The surface this nanobody covers on its target, a bacterial PqqD family protein, is made of β-strands, the loops beside them and a helical patch.

Target sequence: MLNTVYAKHPDMVGRRIADELILVPISREVGEIDSLYVLSDVGARIWDLIDGRPLEQVRDSIVEEFEVNEATAEEDLTVLIEQLKEIGAIRELA

Starting nanobody: EVQLVESGGGLVQPGGSLRLSCAASGFTFSKYFMSWVRQAPGKGLEWVATIGKSTVDADYVDSVKGRFTISRDNAKKSLYLQMNSLRAEDTAVYYCAKVQGVGSKRGYRGQGTLVTVSS

Backbone model:
Amino acid sequence: MLNTVYAKHPDMVGRRIADELILVPISREVGEIDSLYVLSDVGARIWDLIDGRPLEQVRDSIVEEFEVNEATAEEDLTVLIEQLKEIGAIRELA
Amino acid sequence: EVQLVESGGGLVQPGGSLRLSCAASGFTFSKYFMSWVRQAPGKGLEWVATIGKSTVDADYVDSVKGRFTISRDNAKKSLYLQMNSLRAEDTAVYYCAKVQGVGSKRGYRGQGTLVTVSS
Repeated sequence: MLNTVYAKHPDMVGRRIADELILVPISREVGEIDSLYVLSDVGARIWDLIDGRPLEQVRDSIVEEFEVNEATAEEDLTVLIEQLKEIGAIRELA
Repeated sequence: EVQLVESGGGLVQPGGSLRLSCAASGFTFSKYFMSWVRQAPGKGLEWVATIGKSTVDADYVDSVKGRFTISRDNAKKSLYLQMNSLRAEDTAVYYCAKVQGVGSKRGYRGQGTLVTVSS
């Protein structure tokens, strides 16, 4: 699980507003994206770190930057990754 | 029950201005980011602008920066979009949308208001 690598979907971009980040779909053709999403400051940082690195490295960065324990960081990261997958914002790389 | 009702659309010449309004009810308006999205004829939805919980934090799609201004009045539970220097490519149905936390299964937007920019 933590050695899995994800990438952002190219049609989903983040825009920062205050300490939070909105996820904005870019429509280039006829398609339906019904919702806009906001991520907390921790979620926004996780989004920035989804750049081809293994999730273990994402978790470690969150532990350092937000002073949370490893178990909490791993649990929160797992939940967020599943939510981002469900809305089509990220995809698994091989 | 969440309700979002857009108004203020119409026909305007290129270079003209319009101000859109959105009346919100059924949720604590001040606790949510709010957005304008639009759908040009035969196209998918395009994000236009989002304003944070405060009245001052906002961002825009690049094509409207400097021309459009999003604002909100939390006391009136209202969202606004001032559109200046309108262009033909701004022709669309404009929707007011409540921004969700990730993990929410339901998005909300109103019925839309039509803006037509034509000579």

All structures here are computer models, and every effect on binding is predicted from them rather than measured. Residues are numbered sequentially along each chain, not by an antibody scheme. Each mutant is compared with the parent sequence, meaning the best design so far.

What do the swaps Lys53Arg in CDR2 and Gln100Glu in CDR3 do together? The mutant is predicted to bind more tightly and becomes the parent sequence. Lys53 only grazes the target's Glu20, whereas Arg53 forms a salt bridge with it, plausibly thanks to its longer reach. Position 100 keeps its backbone hydrogen bonds to target Leu36 and Val38. The salt bridge is the visible gain, but neither swap is tested alone.

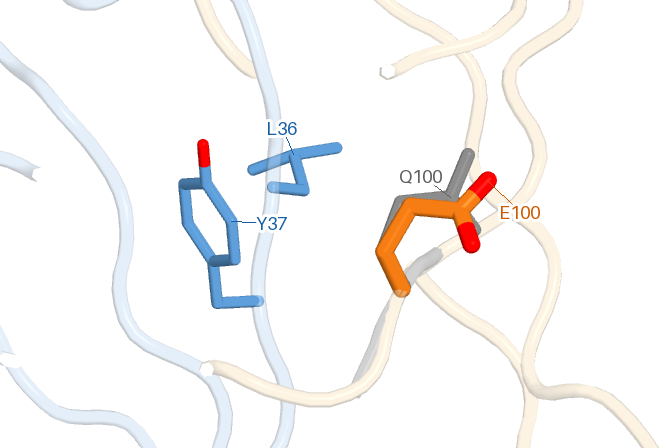
Gln100Glu by target Leu36 and Tyr37, with the old side chain gray, the new one orange and target residues blue. The close-ups each come from a single predicted structure, whose polar contacts are dashed; the text counts only contacts that most of the models share.

How does a mutant with Asp57Phe, Ala97Leu, Gly101Tyr and Val102Phe fare? It is predicted to bind more weakly. Light contacts become firmer packing: Phe57 on target Ala18, Leu97 on Leu36 and Tyr101 on Val38. Phe102 adds target Leu80, Leu84 and Ile87 to valine's partners, while the binder's Asp59 leaves target Ile17. The extra contacts do not explain the result, though so much bulk may be hard to fit.

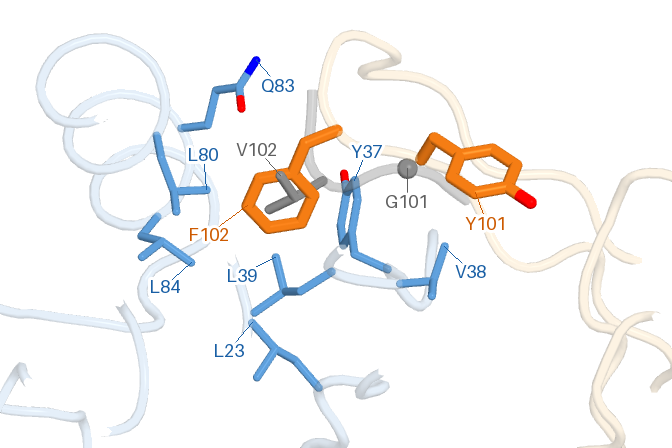
Val102Phe and Gly101Tyr with target Tyr37, Val38, Leu39, Leu80, Gln83 and Leu84.

What follows from Thr50Tyr, Glu100Leu and Gly101Leu? Weaker binding is predicted. In CDR2, Tyr50 spreads beyond target Ile17 and Ile22 to Arg15, Val24 and Leu36, and the new leucines rest on target Ser35, Tyr37 and Val38. However, the binder's Phe33 and Trp47 both lose target Ile22, suggesting that the tyrosine displaces its neighbours.

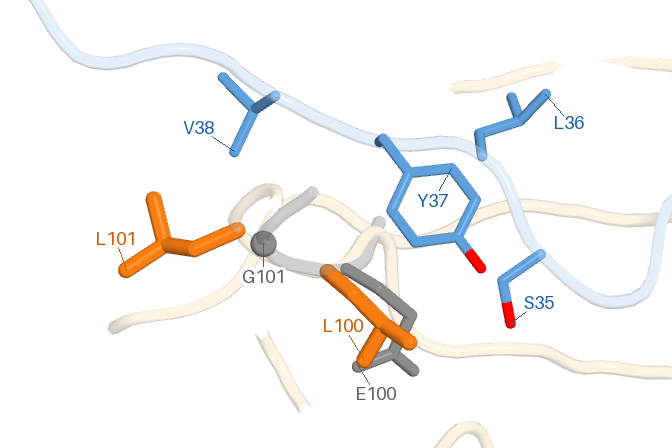
Glu100Leu and Gly101Leu along target Ser35 to Val38.

What about Asp59Glu, Glu100Tyr, Val102Met and Ser104Phe? This mutant is predicted to bind far more weakly. In the parent sequence, Asp59 forms a salt bridge with target Arg15, and Val102 sits against target Tyr37, Leu39 and Gln83. Longer side chains might disturb either site, but the mutant cannot be placed reliably on the target, so its contacts are unknown.

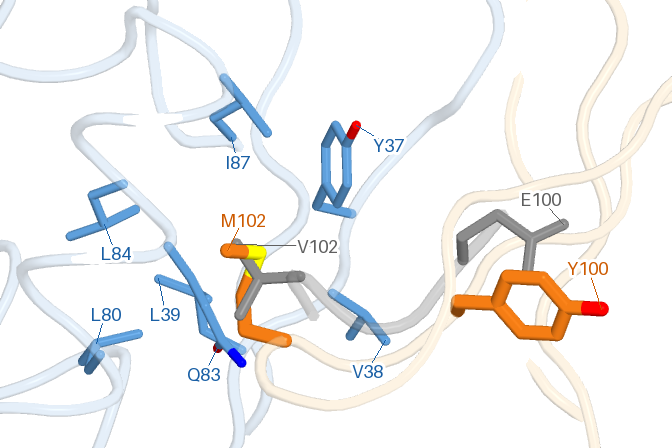
Val102Met and Glu100Tyr near target Tyr37, Leu39 and Gln83.

How do Phe33Trp, Gly101Met and Gly103Ser affect binding? The nanobody is expected to bind much more weakly. Phe33, in CDR1, lies against target Ile17, Glu20, Ile22 and Val38, where tryptophan may be too large. Losing two glycines could also restrict CDR3. No dependable bound structure emerges to check either idea.

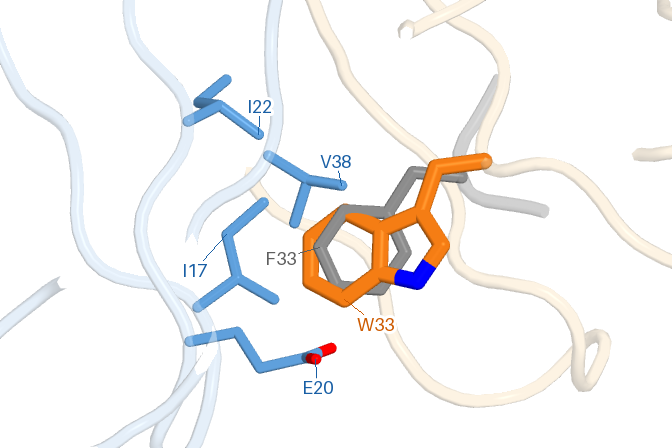
Phe33Trp among target Ile17, Glu20, Ile22 and Val38.

What happens with Arg53Lys, Glu100Gln and Ser104Asp? The mutant is predicted to bind more weakly. It amounts to the starting nanobody plus Asp104, which brushes target Tyr37 just as serine does. The backbone bonds at position 100 persist, so the lost salt bridge between position 53 and target Glu20 is a likely contributor.

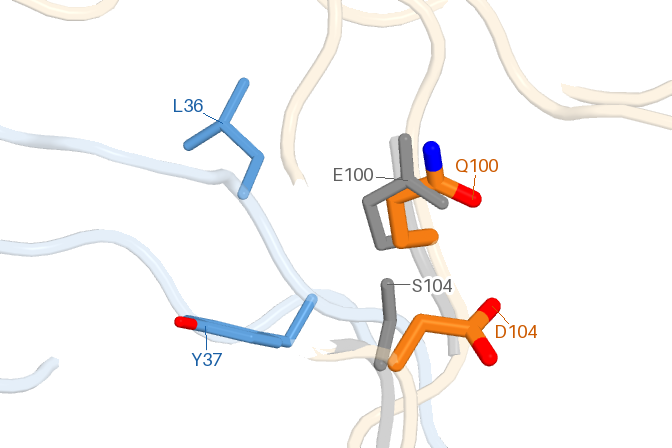
Glu100Gln and Ser104Asp near target Leu36 and Tyr37.

Where do Phe33Leu, Thr55Gly and Gly101Glu lead? This mutant is predicted to bind more tightly, and all three swaps enter the parent sequence. Leu33 keeps target Ile17 and Ile22, natural partners for an aliphatic side chain, while giving up Glu20 and Val38. Position 55 stays clear of the target, and Glu101 only skims it. The binder's Asp57 settles on target Ala18, and Val102 gains a backbone bond to target Val38 but loses Gln83. The loops may simply sit better, though no single swap can be credited.

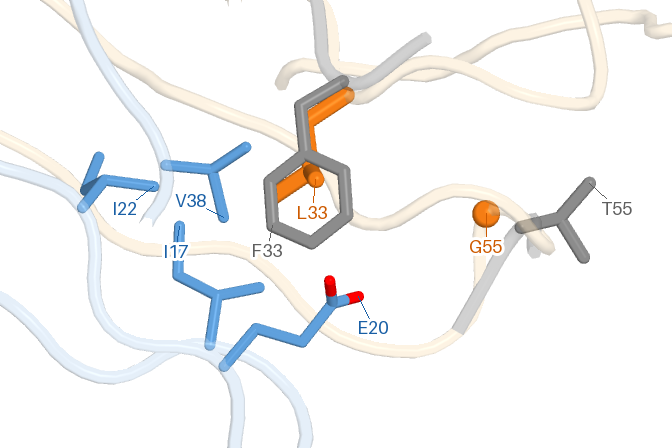
Phe33Leu and Thr55Gly with target Ile17, Glu20, Ile22 and Val38.

What comes of Ser35Ile, Arg106Asn and Gly107Asn in the binder? Much weaker binding is predicted. The binder's Ser35 fits against target Leu36, which the larger isoleucine hardly contacts. Asn107 hydrogen-bonds to the target's own Ser35, as the glycine backbone does in the parent, while Asn106 has no lasting partner. The binder's Val99 and Glu100 lose their packing against target Leu36 and Tyr37 respectively, hinting that CDR3 shifts.

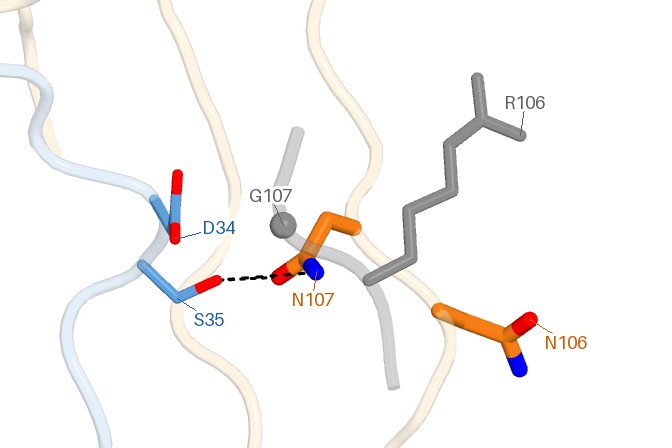
Gly107Asn and Arg106Asn beside target Asp34 and Ser35.

How does the nanobody respond to Leu33His, Glu100Val, Gly103Pro and Arg106Lys? It is predicted to bind far more weakly. His33 hydrogen-bonds to target Glu20 and reaches Val38 but leaves Ile17. Val100 preserves glutamate's contacts, Pro103 leans on target Gln83, and Lys106 makes no stable contact. A polar ring in a largely hydrophobic patch, a lost charge or a stiffer loop could each be responsible.

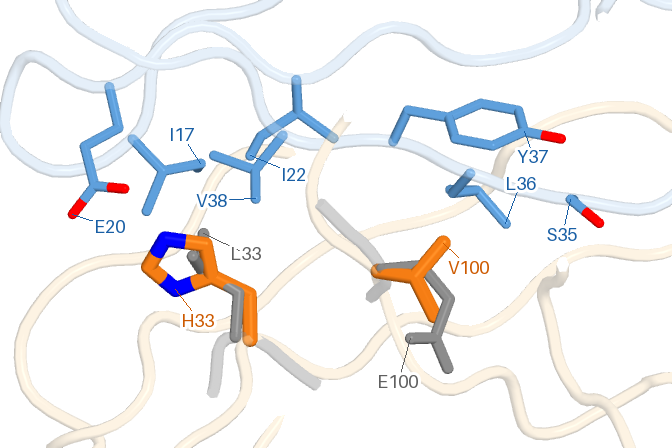
Leu33His and Glu100Val with target Ile17, Glu20, Ile22 and Tyr37.

What is the effect of Ser35Leu, Arg53Lys, Asp59Tyr and Glu100Ile? Binding is expected to be far weaker. The swaps replace the residues that form salt bridges with target Glu20 and Arg15, and enlarge the small side chain against target Leu36. These are plausible costs, but the modelled complex is too uncertain to reveal new contacts.

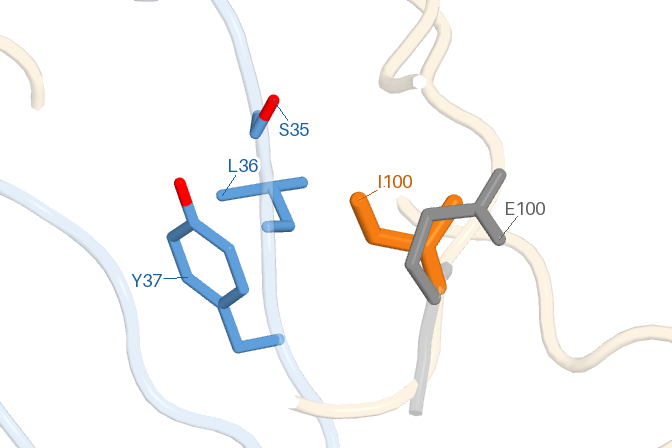
Glu100Ile beside target Ser35, Leu36 and Tyr37.

What if the swaps are Leu33Phe, Asp57His, Glu100Gln and Glu101Gly? The mutant is predicted to bind more weakly. Phe33 regains target Glu20, and the other three positions keep their contacts. The binder's Val102 recovers target Gln83 but loses its backbone bond to Val38. This reverses the exchange seen when Leu33 and Glu101 arrive, which suggests the backbone bond is the more valuable contact.

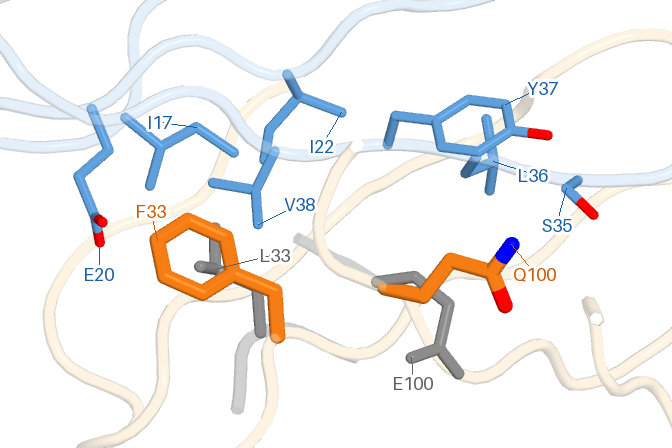
Glu100Gln and Leu33Phe with target Ile17, Glu20, Ile22 and Tyr37.

How do Gly52Ser, Ser54Asp, Val102Ile and Ser104Gly work out? The mutant is predicted to bind more tightly and takes over as the parent sequence. Ile102 retains valine's contacts with target Tyr37, Val38 and Leu39 and extends to the helical Leu80, Gln83 and Leu84, so one extra carbon seems to suit this mostly hydrophobic pocket. Ser52 and Gly104 touch the target only lightly, and Asp54 has no regular partner. In the binder's framework, Leu45 and Trp47 gain backbone bonds to target Ser27 and Pro25 respectively, though Trp47 leaves Leu36. The benefit belongs to the swaps as a set.

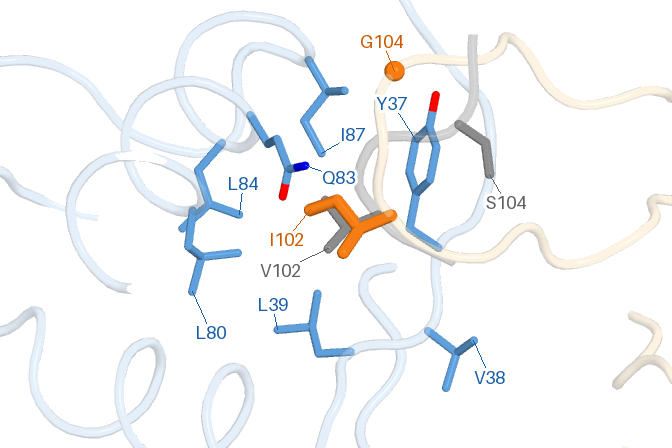
Val102Ile and Ser104Gly with target Tyr37, Leu39, Leu80, Gln83 and Leu84.

What do Asp59Ile and Ile102Asn bring? A large loss of affinity is predicted. Ile59 still meets target Ile17 but cannot form the salt bridge with Arg15. Polar Asn102 gives up both the hydrophobic packing and the backbone bond to target Val38. Elsewhere, the binder's Arg106 replaces Arg109 as the partner of target Asp34. Each swap removes a well-matched interaction, so both probably contribute.

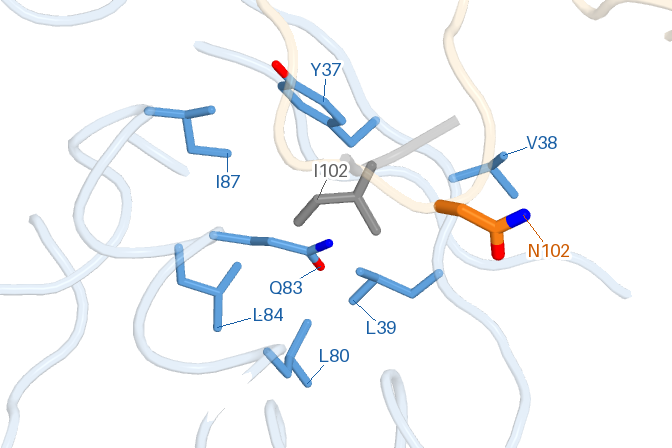
Ile102Asn among target Tyr37, Val38, Leu39, Leu80, Gln83 and Leu84.

How does a mutant carrying Lys31Glu, Val56Lys, Asp57Tyr and Arg106Lys compare? It is expected to bind more weakly. Positions 31 and 56 do not engage the target before or after, and position 106 remains marginal. Tyr57 lies on target Ala18 as aspartate does, but the binder's Asp59 loses target Ile17. The same loss accompanies Phe57 earlier, so a large ring here may disturb its neighbour.

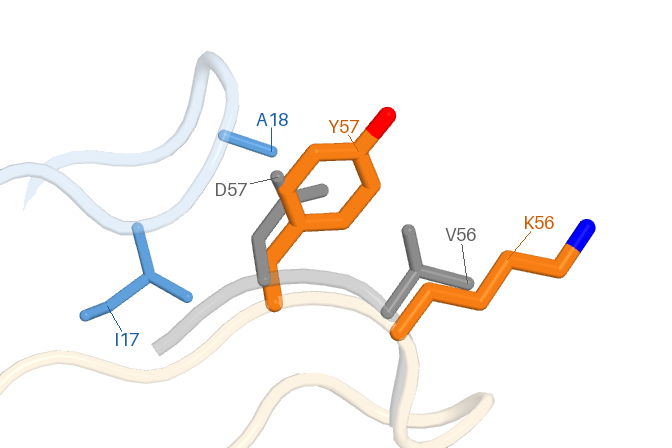
Asp57Tyr and Val56Lys near target Ile17 and Ala18.

What results from Leu33Ile and Arg106Met? The mutant is predicted to bind more weakly. Ile33 contacts target Glu20 and Val38 in place of Ile17 and Ile22, perhaps because it branches closer to the backbone than leucine. Met106 stays peripheral, yet the binder's Arg109 loses its salt bridge with target Asp34, and Asp59 slips off target Ile17. Either swap could be at fault.

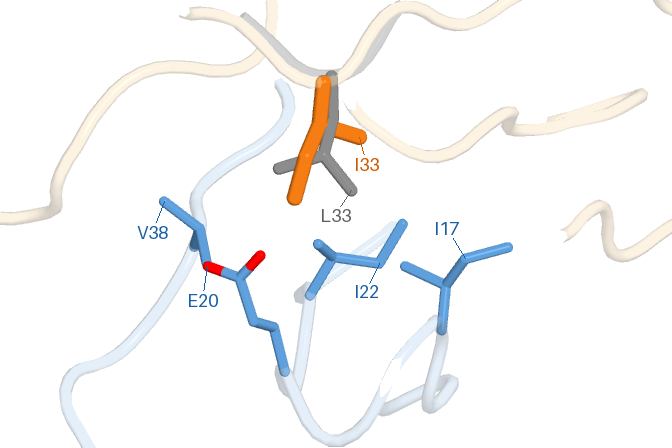
Leu33Ile among target Ile17, Glu20, Ile22 and Val38.

And Glu100Gln with Ile102Val and Gly104Ser? This combination is predicted to bind far more weakly. Gln100 keeps glutamate's contacts and Ser104 makes only a glancing one, but Val102 no longer reaches target Leu80, Gln83 and Leu84. The framework's backbone bonds to target Pro25 and Arg28 also disappear. This supports a role for Ile102 without isolating it.

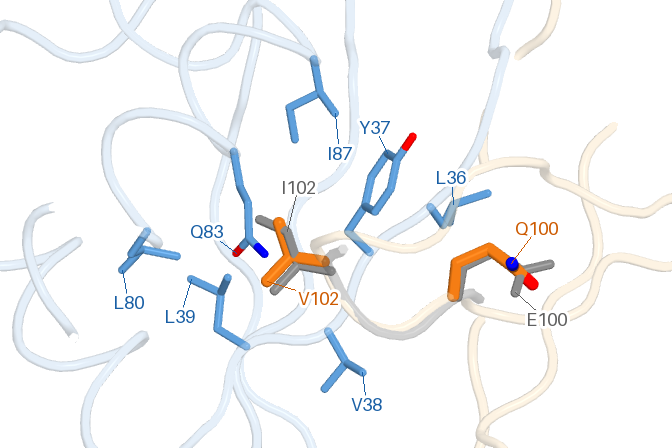
Ile102Val and Glu100Gln with target Tyr37, Leu39, Leu80 and Gln83.

What changes with just Leu33Phe and Glu100Gln? The prediction is weaker binding. Phe33 adds target Glu20 to Ile17 and Ile22, and Gln100 has the same partners as glutamate. The binder's Arg106 gains a salt bridge with target Asp34, while Leu45 loses its backbone bond to target Arg28. These mixed changes offer no clear explanation.

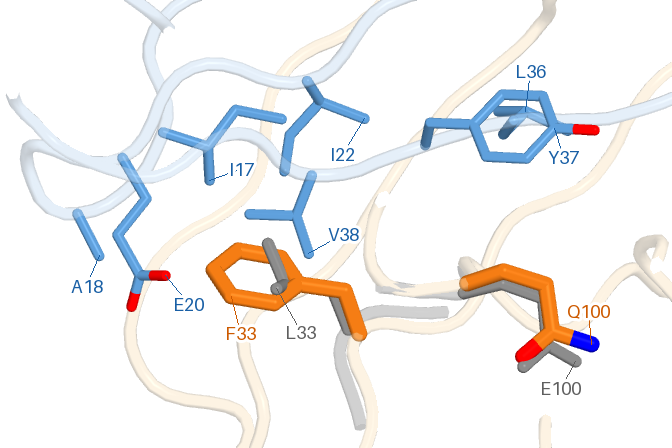
Leu33Phe and Glu100Gln with target Ile17, Glu20, Ile22 and Leu36 to Val38.

How do Val56Lys, Asp57Tyr and Glu101Gly fare? The mutant is predicted to bind much more weakly. Contacts at the swapped positions are unchanged, including that between position 57 and target Ala18. In the framework, however, Val37 leaves target Leu36, and Leu45 trades its backbone bonds to target Ser27 and Arg28 for packing on target Ile33. The first two swaps appear earlier in a mutant with a smaller predicted loss, so Glu101 may matter despite its slight contact, although other swaps differ too.

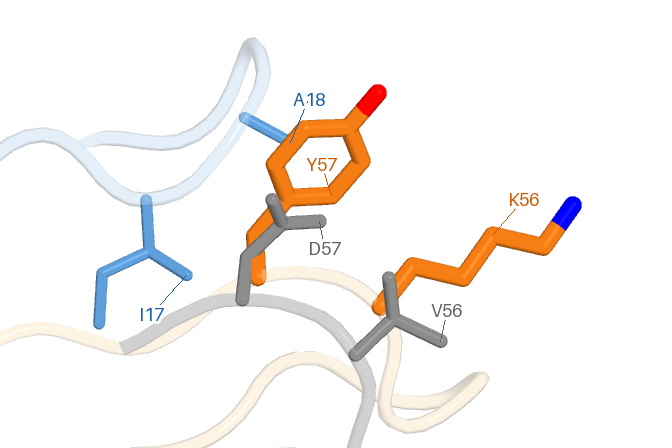
Asp57Tyr and Val56Lys beside target Ile17 and Ala18.

The best design overall carries Phe33Leu, Gly52Ser, Lys53Arg, Ser54Asp, Thr55Gly, Gln100Glu, Gly101Glu, Val102Ile and Ser104Gly. It is predicted to bind far more tightly than the starting nanobody, and its interface is modelled with confidence.

Its sequence: EVQLVESGGGLVQPGGSLRLSCAASGFTFSKYLMSWVRQAPGKGLEWVATISRDGVDADYVDSVKGRFTISRDNAKKSLYLQMNSLRAEDTAVYYCAKVEEIGGKRGYRGQGTLVTVSS

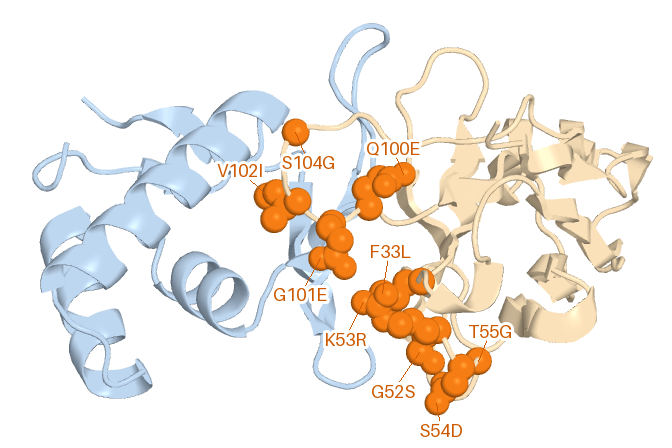
The whole final complex, with the target pale blue, the binder pale orange and side chains that differ from the start as orange spheres.

What, then, does this target want from a binder? The predictions favor a CDR3 that pairs its backbone with target Leu36 and Val38 through positions 100 and 102, with isoleucine at 102 reaching target Leu39, Leu80 and Leu84. They favor leucine at 33 against target Ile17 and Ile22, and complementary charges nearby: Arg53 for target Glu20, Asp59 for target Arg15 and Arg109 for target Asp34. Framework Leu45 and Trp47 add backbone bonds to the target between Pro25 and Arg28. Glutamates at 100 and 101 accompany the better designs, although their contacts do not show why.

The predictions disfavor mutants that put a ring or isoleucine at binder position 33, add bulk at 35, 50 or 57, replace Asp59, or place asparagine, methionine or phenylalanine at 102. Because swaps always come in groups, these preferences are inferences. Overall, a close fit that preserves backbone pairing and salt bridges appears to count for more than added contact.